# Designing a minibinder against an EthD family reductase

The target is an EthD family reductase from Pseudomonadota.

Target sequence: MIKLIVAIHRRPDMSPEAFHTHWRTQHAALVKNNPATQKYVRKYVQCHTTAESYAQGEAAFDGTAELWFDSAADRDAFFSDPDYLTHIQPDESRFADMTRTVFFVTEEEAVFECAVV

Starting binder sequence: SEEEDEAFAEYVLENVAKLTAKKIREILDKMEKWLEEKMKDKEMREYILARIKKAKRQDPEVFRFEGYKIIIYMAEEIAKSEELKQIFLKILNQ

Co-folded model of the target and the binder:
């Protein structure tokens, strides 16, 4: 299983509030309800930069999108799927600055997790 | 023709997954030149050039999938330009 991390910068003309609202509602629904997501994506998590972080100064990113796939082939199939390309990809530029947003291809190593005790 | 353009844009979408990072780089290098010389829409030109420049700074695997997303984004423009059509076809079939 592999993990894609997308470190997102918001559009320069968009407030943090507008960005987080669009991403959490409209974009999240587009991703969740898409047949390509159901077929290839095993887990999808949004990490939203907090209000406290913004209050401390310029945030490094406005958040991360984290996607898990069974394989690199499934990741490539997702991002080239007609349903992704038609419905999800166009929405990305409505809230994210794709000229600044950065992608990391990773494998997770679970080093510590607090026991359920 | 318009029918040929639509068919070719779909052909690009159907074949993007076959592109290696090397082939994607070749297409993007030639597309950059075409954008600088031929693309009249300044906003679109600047946007795509900035995306290509950022993608080229990424590790090869990230570059590959960012690159094919850019090619897909450009599929309609590729289909409308005989020059871009020939670039895509030539490199795809290498």
């Amino acid at each position: 299983m592999i993990k894609l991390i997308v470190a997102i910068h918001r559009r320069p003309d968009m407030s943090p509030e507008a960005f987080h609202t669009h991403w959490r509602t409209q974009h999240a629904a587009l991703v969740k309800n898409n047949p390509a997501t159901q077929k290839y994506v095993r887990k999808y998590v949004q990490c939203h930069t907090t209000a406290e972080s913004y209050a401390q100064g310029e945030a490094a990113f406005d958040g991360t999108a984290e996607l898990w796939f069974d394989s690199a082939a499934d990741r490539d199939a997702f991002f080239s799927d007609p349903d992704y390309l038609t419905h999800i990809q166009p929405d990305e530029s409505r809230f994210a600055d794709m000229t600044r947003t950065v992608f990391f291809v990773t494998e997770e190593e679970a080093v510590f997790e607090c026991a359920v005790v | 023709s318009e029918e040929e353009d639509e068919a070719f844009a779909e052909y690009v979408l159907e074949n993007v997954a076959k592109l290696t990072a090397k082939k994607i780089r070749e297409i993007l290098d030639k597309m950059e030149k075409w954008l600088e010389e031929k693309m009249k829409d300044k906003e679109m030109r600047e946007y795509i050039l900035a995306r290509i420049k950022k993608a080229k700074r990424q590790d090869p695997e990230v570059f590959r999938f960012e690159g094919y997303k850019i090619i897909i984004y450009m599929a309609e423009e590729i289909a409308k330009s005989e020059e871009l059509k020939q670039i895509f076809l030539k490199i795809l079939n290498q």

All structures and effects on binding described here are computed predictions, not laboratory measurements.

## The target's Met98 loop and Arg75 helix

Binder Arg51, in helix 3, rests against the target's Met98 and Thr99. Is R51N a predicted improvement or a regression over the starting design?

A large regression. The model cannot place this variant with confidence. Asparagine is probably too short to reach across this target loop.

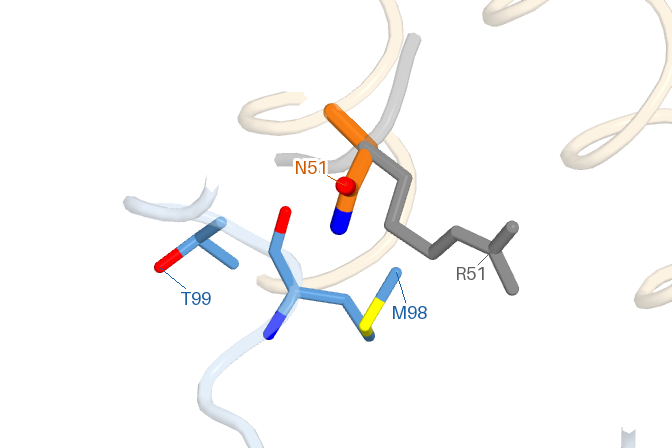
R51N beside target Met98 and Thr99, with the old side chain gray, the new one orange and target residues blue. These views use one predicted model apiece and draw its polar contacts as dashes; a bond that most other predictions lack is treated as absent in the text.

Binder Glu61, in helix 4, forms a salt bridge with target Arg75 and touches Val105. Is E61Y predicted to bind better, worse or equivalently?

Worse. No reliable binding arrangement emerges, plausibly because tyrosine lacks the negative charge that complements Arg75.

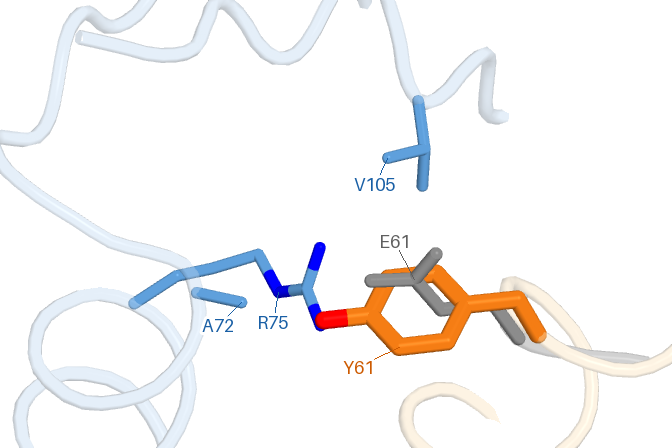
E61Y laid onto the earlier pose, near target Ala72, Arg75 and Val105.

One turn along, binder Arg64 makes a salt bridge with target Asp76. Would R64K be expected to mature affinity?

Yes, predicted affinity rises greatly, and this variant becomes the running best. Lys64 has no steady partner, but binder Leu13, Gln58 and Lys69 gain packing against target Thr86, Val102 and Tyr84, respectively, while binder Glu61 leaves Val105. The smaller side chain may let the surrounding interface settle.

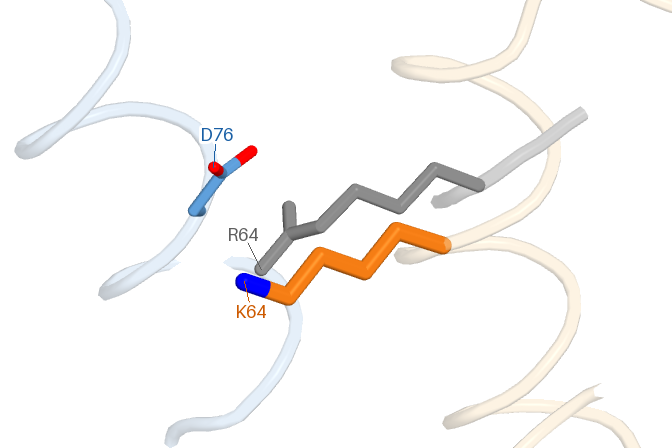
R64K beside target Asp76.

## The target's Phe103 strand and Tyr84 helix

Gln58, in a binder loop, touches target Val102 and hydrogen-bonds to the backbone of Phe103. In modelled binding, is Q58W an improvement or a regression over the running best?

A large regression. The binder's placement becomes uncertain. The bulky tryptophan ring probably cannot reproduce glutamine's bond to the strand.

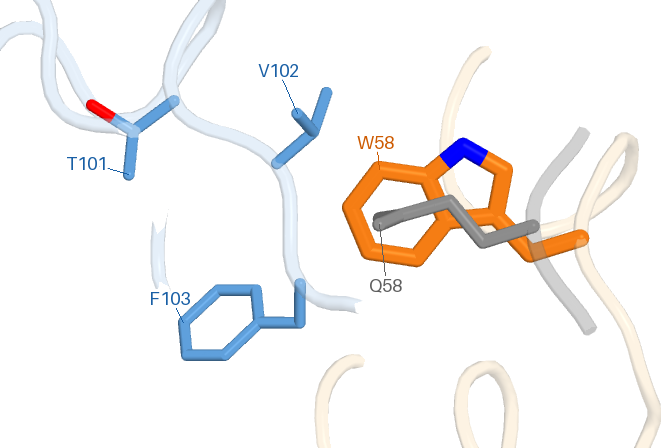
Q58W laid onto the earlier pose, near target Thr101, Val102 and Phe103.

Binder Lys69, in helix 4, hydrogen-bonds to target Tyr84, lies against Gln89 and forms a salt bridge with Glu92. Does K69M make a better, worse or equivalent predicted binder?

A worse one. Met69 packs against target Phe79, Tyr84, Gln89 and Phe103 and keeps a backbone hydrogen bond to Gln89, but both polar side-chain links disappear. Extra nonpolar contact apparently cannot replace a hydrogen-bonding tip.

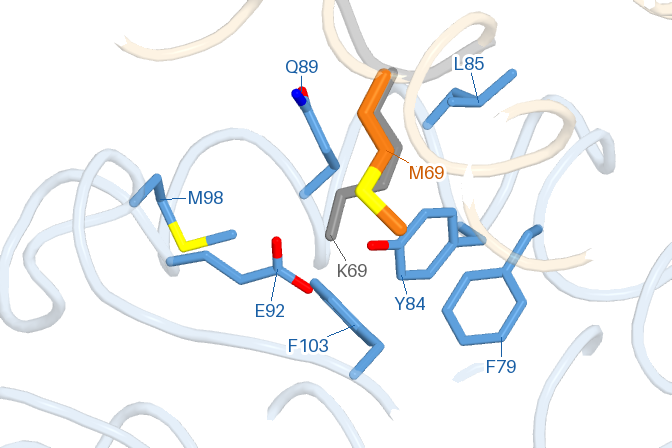
K69M among target Phe79, Tyr84, Gln89, Glu92 and Phe103.

Next to Lys69 and its links to target Tyr84 and Glu92, binder Ile70 only grazes target Gln89. Would K69I with I70K be expected to mature affinity?

No, predicted affinity erodes sharply, and the model settles on no convincing complex. Isoleucine cannot bond to Tyr84, and a charge at position 70 may disturb the binder's own packing, but this round cannot separate the two effects.

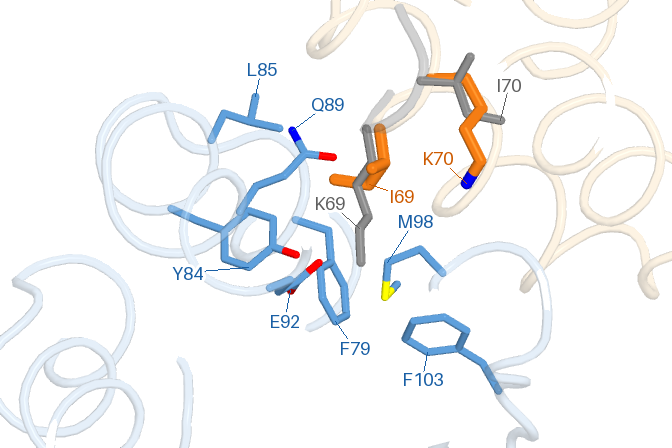
K69I and I70K laid onto the earlier pose, near target Tyr84, Gln89 and Glu92.

## Along the binder's fourth helix

E61D shortens the binder acid that pairs with target Arg75. Is it a predicted improvement or a regression?

A large regression. Asp61 loses Arg75 and merely brushes target Val105. Binder Leu13 and Gln58 also lose packing, though Tyr68 and Lys69 gain some. The shorter acid seems to make the salt bridge harder to maintain.

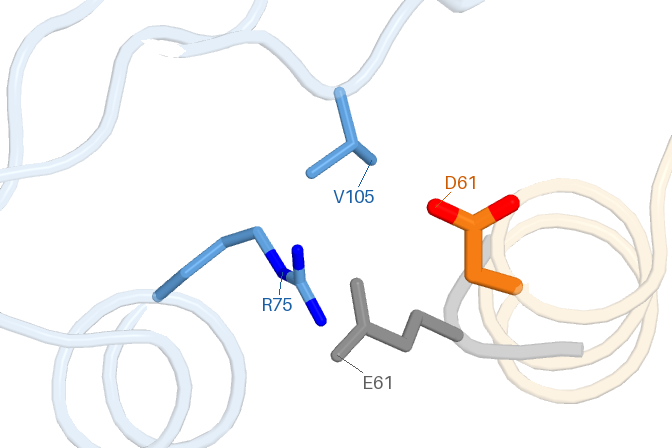
E61D near target Arg75 and Val105.

Binder Phe65 sits against target Leu4, Arg75, Phe79 and Phe103, a turn from Glu61's salt bridge. Is E61D with F65M predicted to bind better than, worse than or on par with the running best?

Worse. Asp61 does reach Arg75 here, and Met65 keeps the ring's partners except Phe103. Binder Gln58 again loses target Val102, so accommodating aspartate may carry a cost elsewhere.

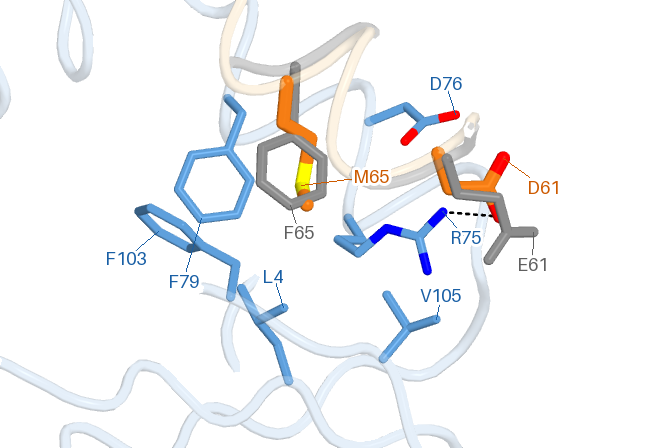
F65M and E61D near target Leu4, Arg75, Phe79 and Phe103.

Binder Tyr73 only skims target Gln89 and Ser93. Would Y73M count as an affinity-maturing mutation?

Yes, predicted affinity improves, and Y73M joins R64K in the running best. Met73 hardly meets Gln89, but binder Lys64 now pairs with target Asp76, and binder Glu61 and Tyr68 gain packing on Val105 and Phe79, respectively. Removing the ring may help the helix seat itself.

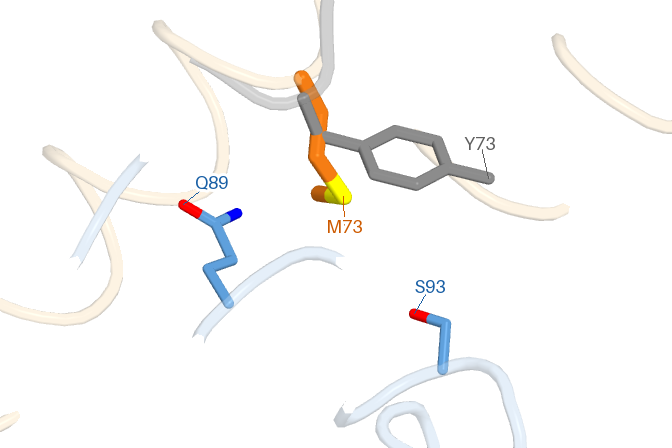
Y73M beside target Gln89 and Ser93.

Binder Phe65 contacts target Leu4, Arg75, Phe79 and Phe103, while binder Ile72 leans on target Leu85. Is F65I with I72G a predicted improvement or a regression?

An improvement, and both mutations are carried forward. Ile65 retains Arg75 and Phe79, while Gly72 scarcely touches Leu85 and Gln89. Binder Val16 now reaches target Ser80 and Leu85, and binder Tyr68 packs against Asp76, although Leu13 and Gln58 lose some packing. Smaller side chains may permit a closer fit, but neither mutation can be credited alone.

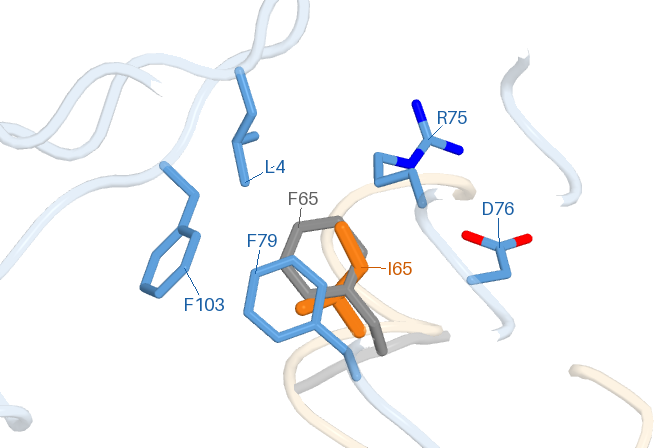
F65I among target Leu4, Arg75, Phe79 and Phe103.

Binder Gly72 and Met73 both lightly touch target Gln89, and Gly72 also grazes Leu85. Does G72Q with M73R give a better, worse or equivalent predicted binder?

A far worse one. Gln72 hydrogen-bonds to target Gln89 and the Phe79 backbone, while Arg73 finds no lasting partner. Binder Val16 loses Ser80 and Leu85, and Glu61 loses its packing on Arg75. Added bulk or charge may shift the helices at a cost the new bonds cannot repay.

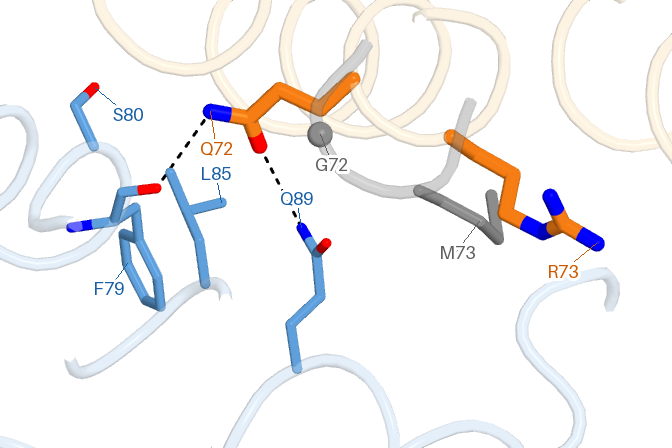
G72Q and M73R near target Phe79, Ser80, Leu85 and Gln89.

## The binder's third helix and target Thr99

Binder Lys54 touches target Thr99 and hydrogen-bonds to the backbone of Met98 and Thr101, while binder Glu61 pairs with Arg75. Would K54N with E61D be expected to mature affinity?

No, predicted affinity erodes. Asn54 barely reaches the loop, and binder Lys69 loses its hydrogen bonds to target Tyr84 and Gln89, though Asp61 keeps its salt bridge. Losing the loop bonds probably hurts, but E61D may share the blame.

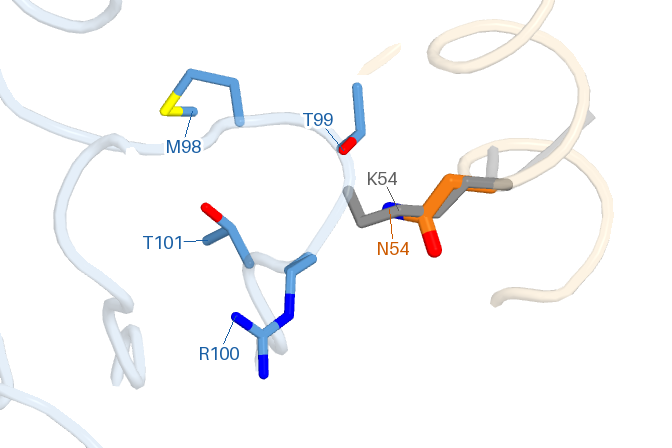
K54N beside target Met98, Thr99, Arg100 and Thr101.

Binder Tyr47 hydrogen-bonds to target Ser93 and rests on Thr99. In modelled binding, is Y47L an improvement or a regression?

Neither; it performs on par and is not kept. Leu47 only brushes Thr99, and binder Arg51, Lys54 and Glu61 also lose some contact. The contacts do not explain why this costs so little.

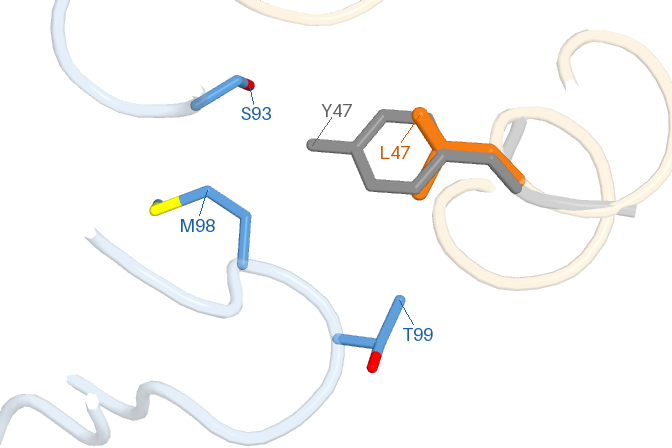
Y47L near target Ser93, Met98 and Thr99.

Binder Ala50 makes only glancing contact with target Thr99. Is A50Q predicted to bind better, worse or equivalently?

Equivalently, so alanine stays. Gln50 packs against Thr99, which may add little because its neighbours already cover that residue.

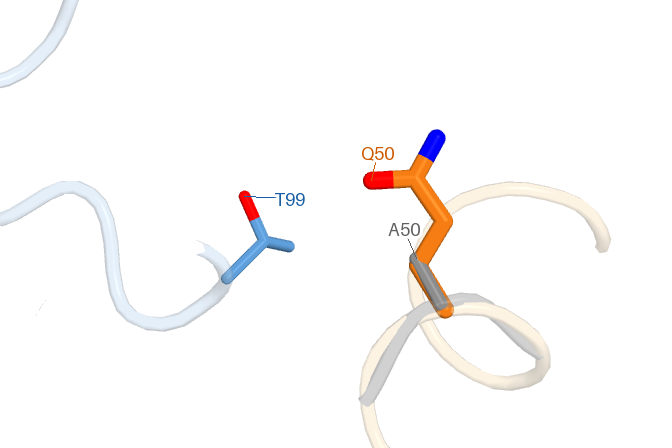
A50Q beside target Thr99.

## Around target Tyr84 and Glu92

Binder Lys69 hydrogen-bonds to target Tyr84 and pairs with Glu92. Would K69Q be expected to mature affinity?

No, predicted affinity stays flat, and lysine remains. Gln69 gives up the salt bridge but preserves the Tyr84 bond and the contacts with target Gln89, suggesting that hydrogen bonding matters more here than charge.

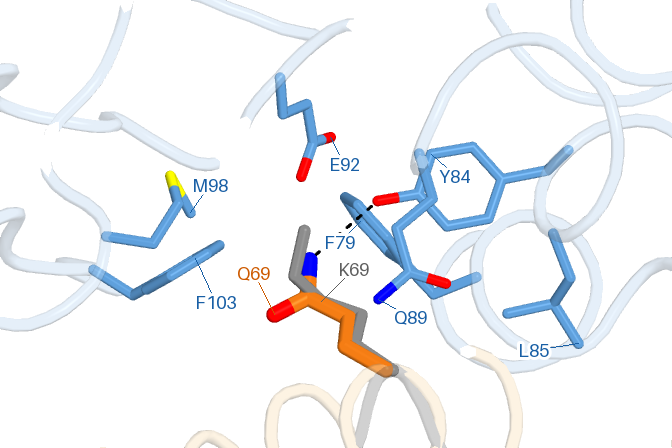
K69Q among target Tyr84, Gln89 and Glu92.

Binder Ala50 skims target Thr99, while binder Lys69 engages target Tyr84, Gln89 and Glu92. Is A50S with K69R a predicted improvement or a regression?

Neither; it performs on par, and the running best stands. Ser50 still just grazes Thr99. Arg69 keeps lysine's links and adds packing on target Phe103, which binder Glu66 loses. Preserving the polar bonds probably accounts for the tie.

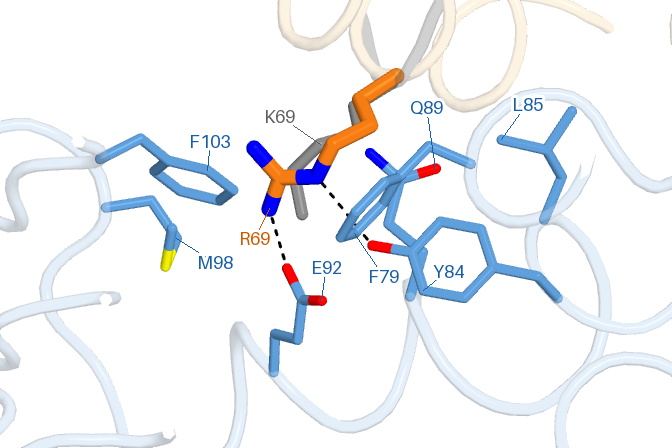
K69R among target Tyr84, Gln89, Glu92 and Phe103.

## The whole interface

The best design overall carries R64K, F65I, I72G and Y73M, and is predicted to bind far better than the start, with a confidently modelled interface.

Final binder sequence: SEEEDEAFAEYVLENVAKLTAKKIREILDKMEKWLEEKMKDKEMREYILARIKKAKRQDPEVFKIEGYKIIGMMAEEIAKSEELKQIFLKILNQ

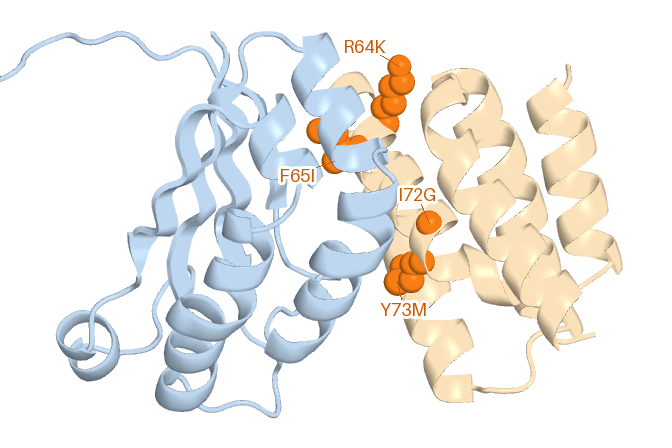
The final complex, with the target pale blue, the binder pale orange and side chains that differ from the start as orange spheres.

Against the target's Met98 to Thr101 loop, the predictions favor long, basic side chains on binder helix 3: Arg51 for packing and probably Lys54 for bonds to the backbone. Binder positions 47 and 50 tolerate the substitutions tried.

On helix 4, they favor glutamate at 61 opposite target Arg75, lysine over arginine at 64 opposite Asp76, and a long hydrogen-bond donor at 69 for Tyr84. Binder Val16, Val62, Ile65 and Tyr68 supply packing across target Phe79, Leu85 and Phe103. Modest size is preferred at 65 and 72, taken together, and methionine is preferred to tyrosine at 73.

The predictions argue against shortening binder residues 51 or 61, placing bulky rings at 58 or 61, making 69 nonpolar, or combining glutamine at 72 with arginine at 73.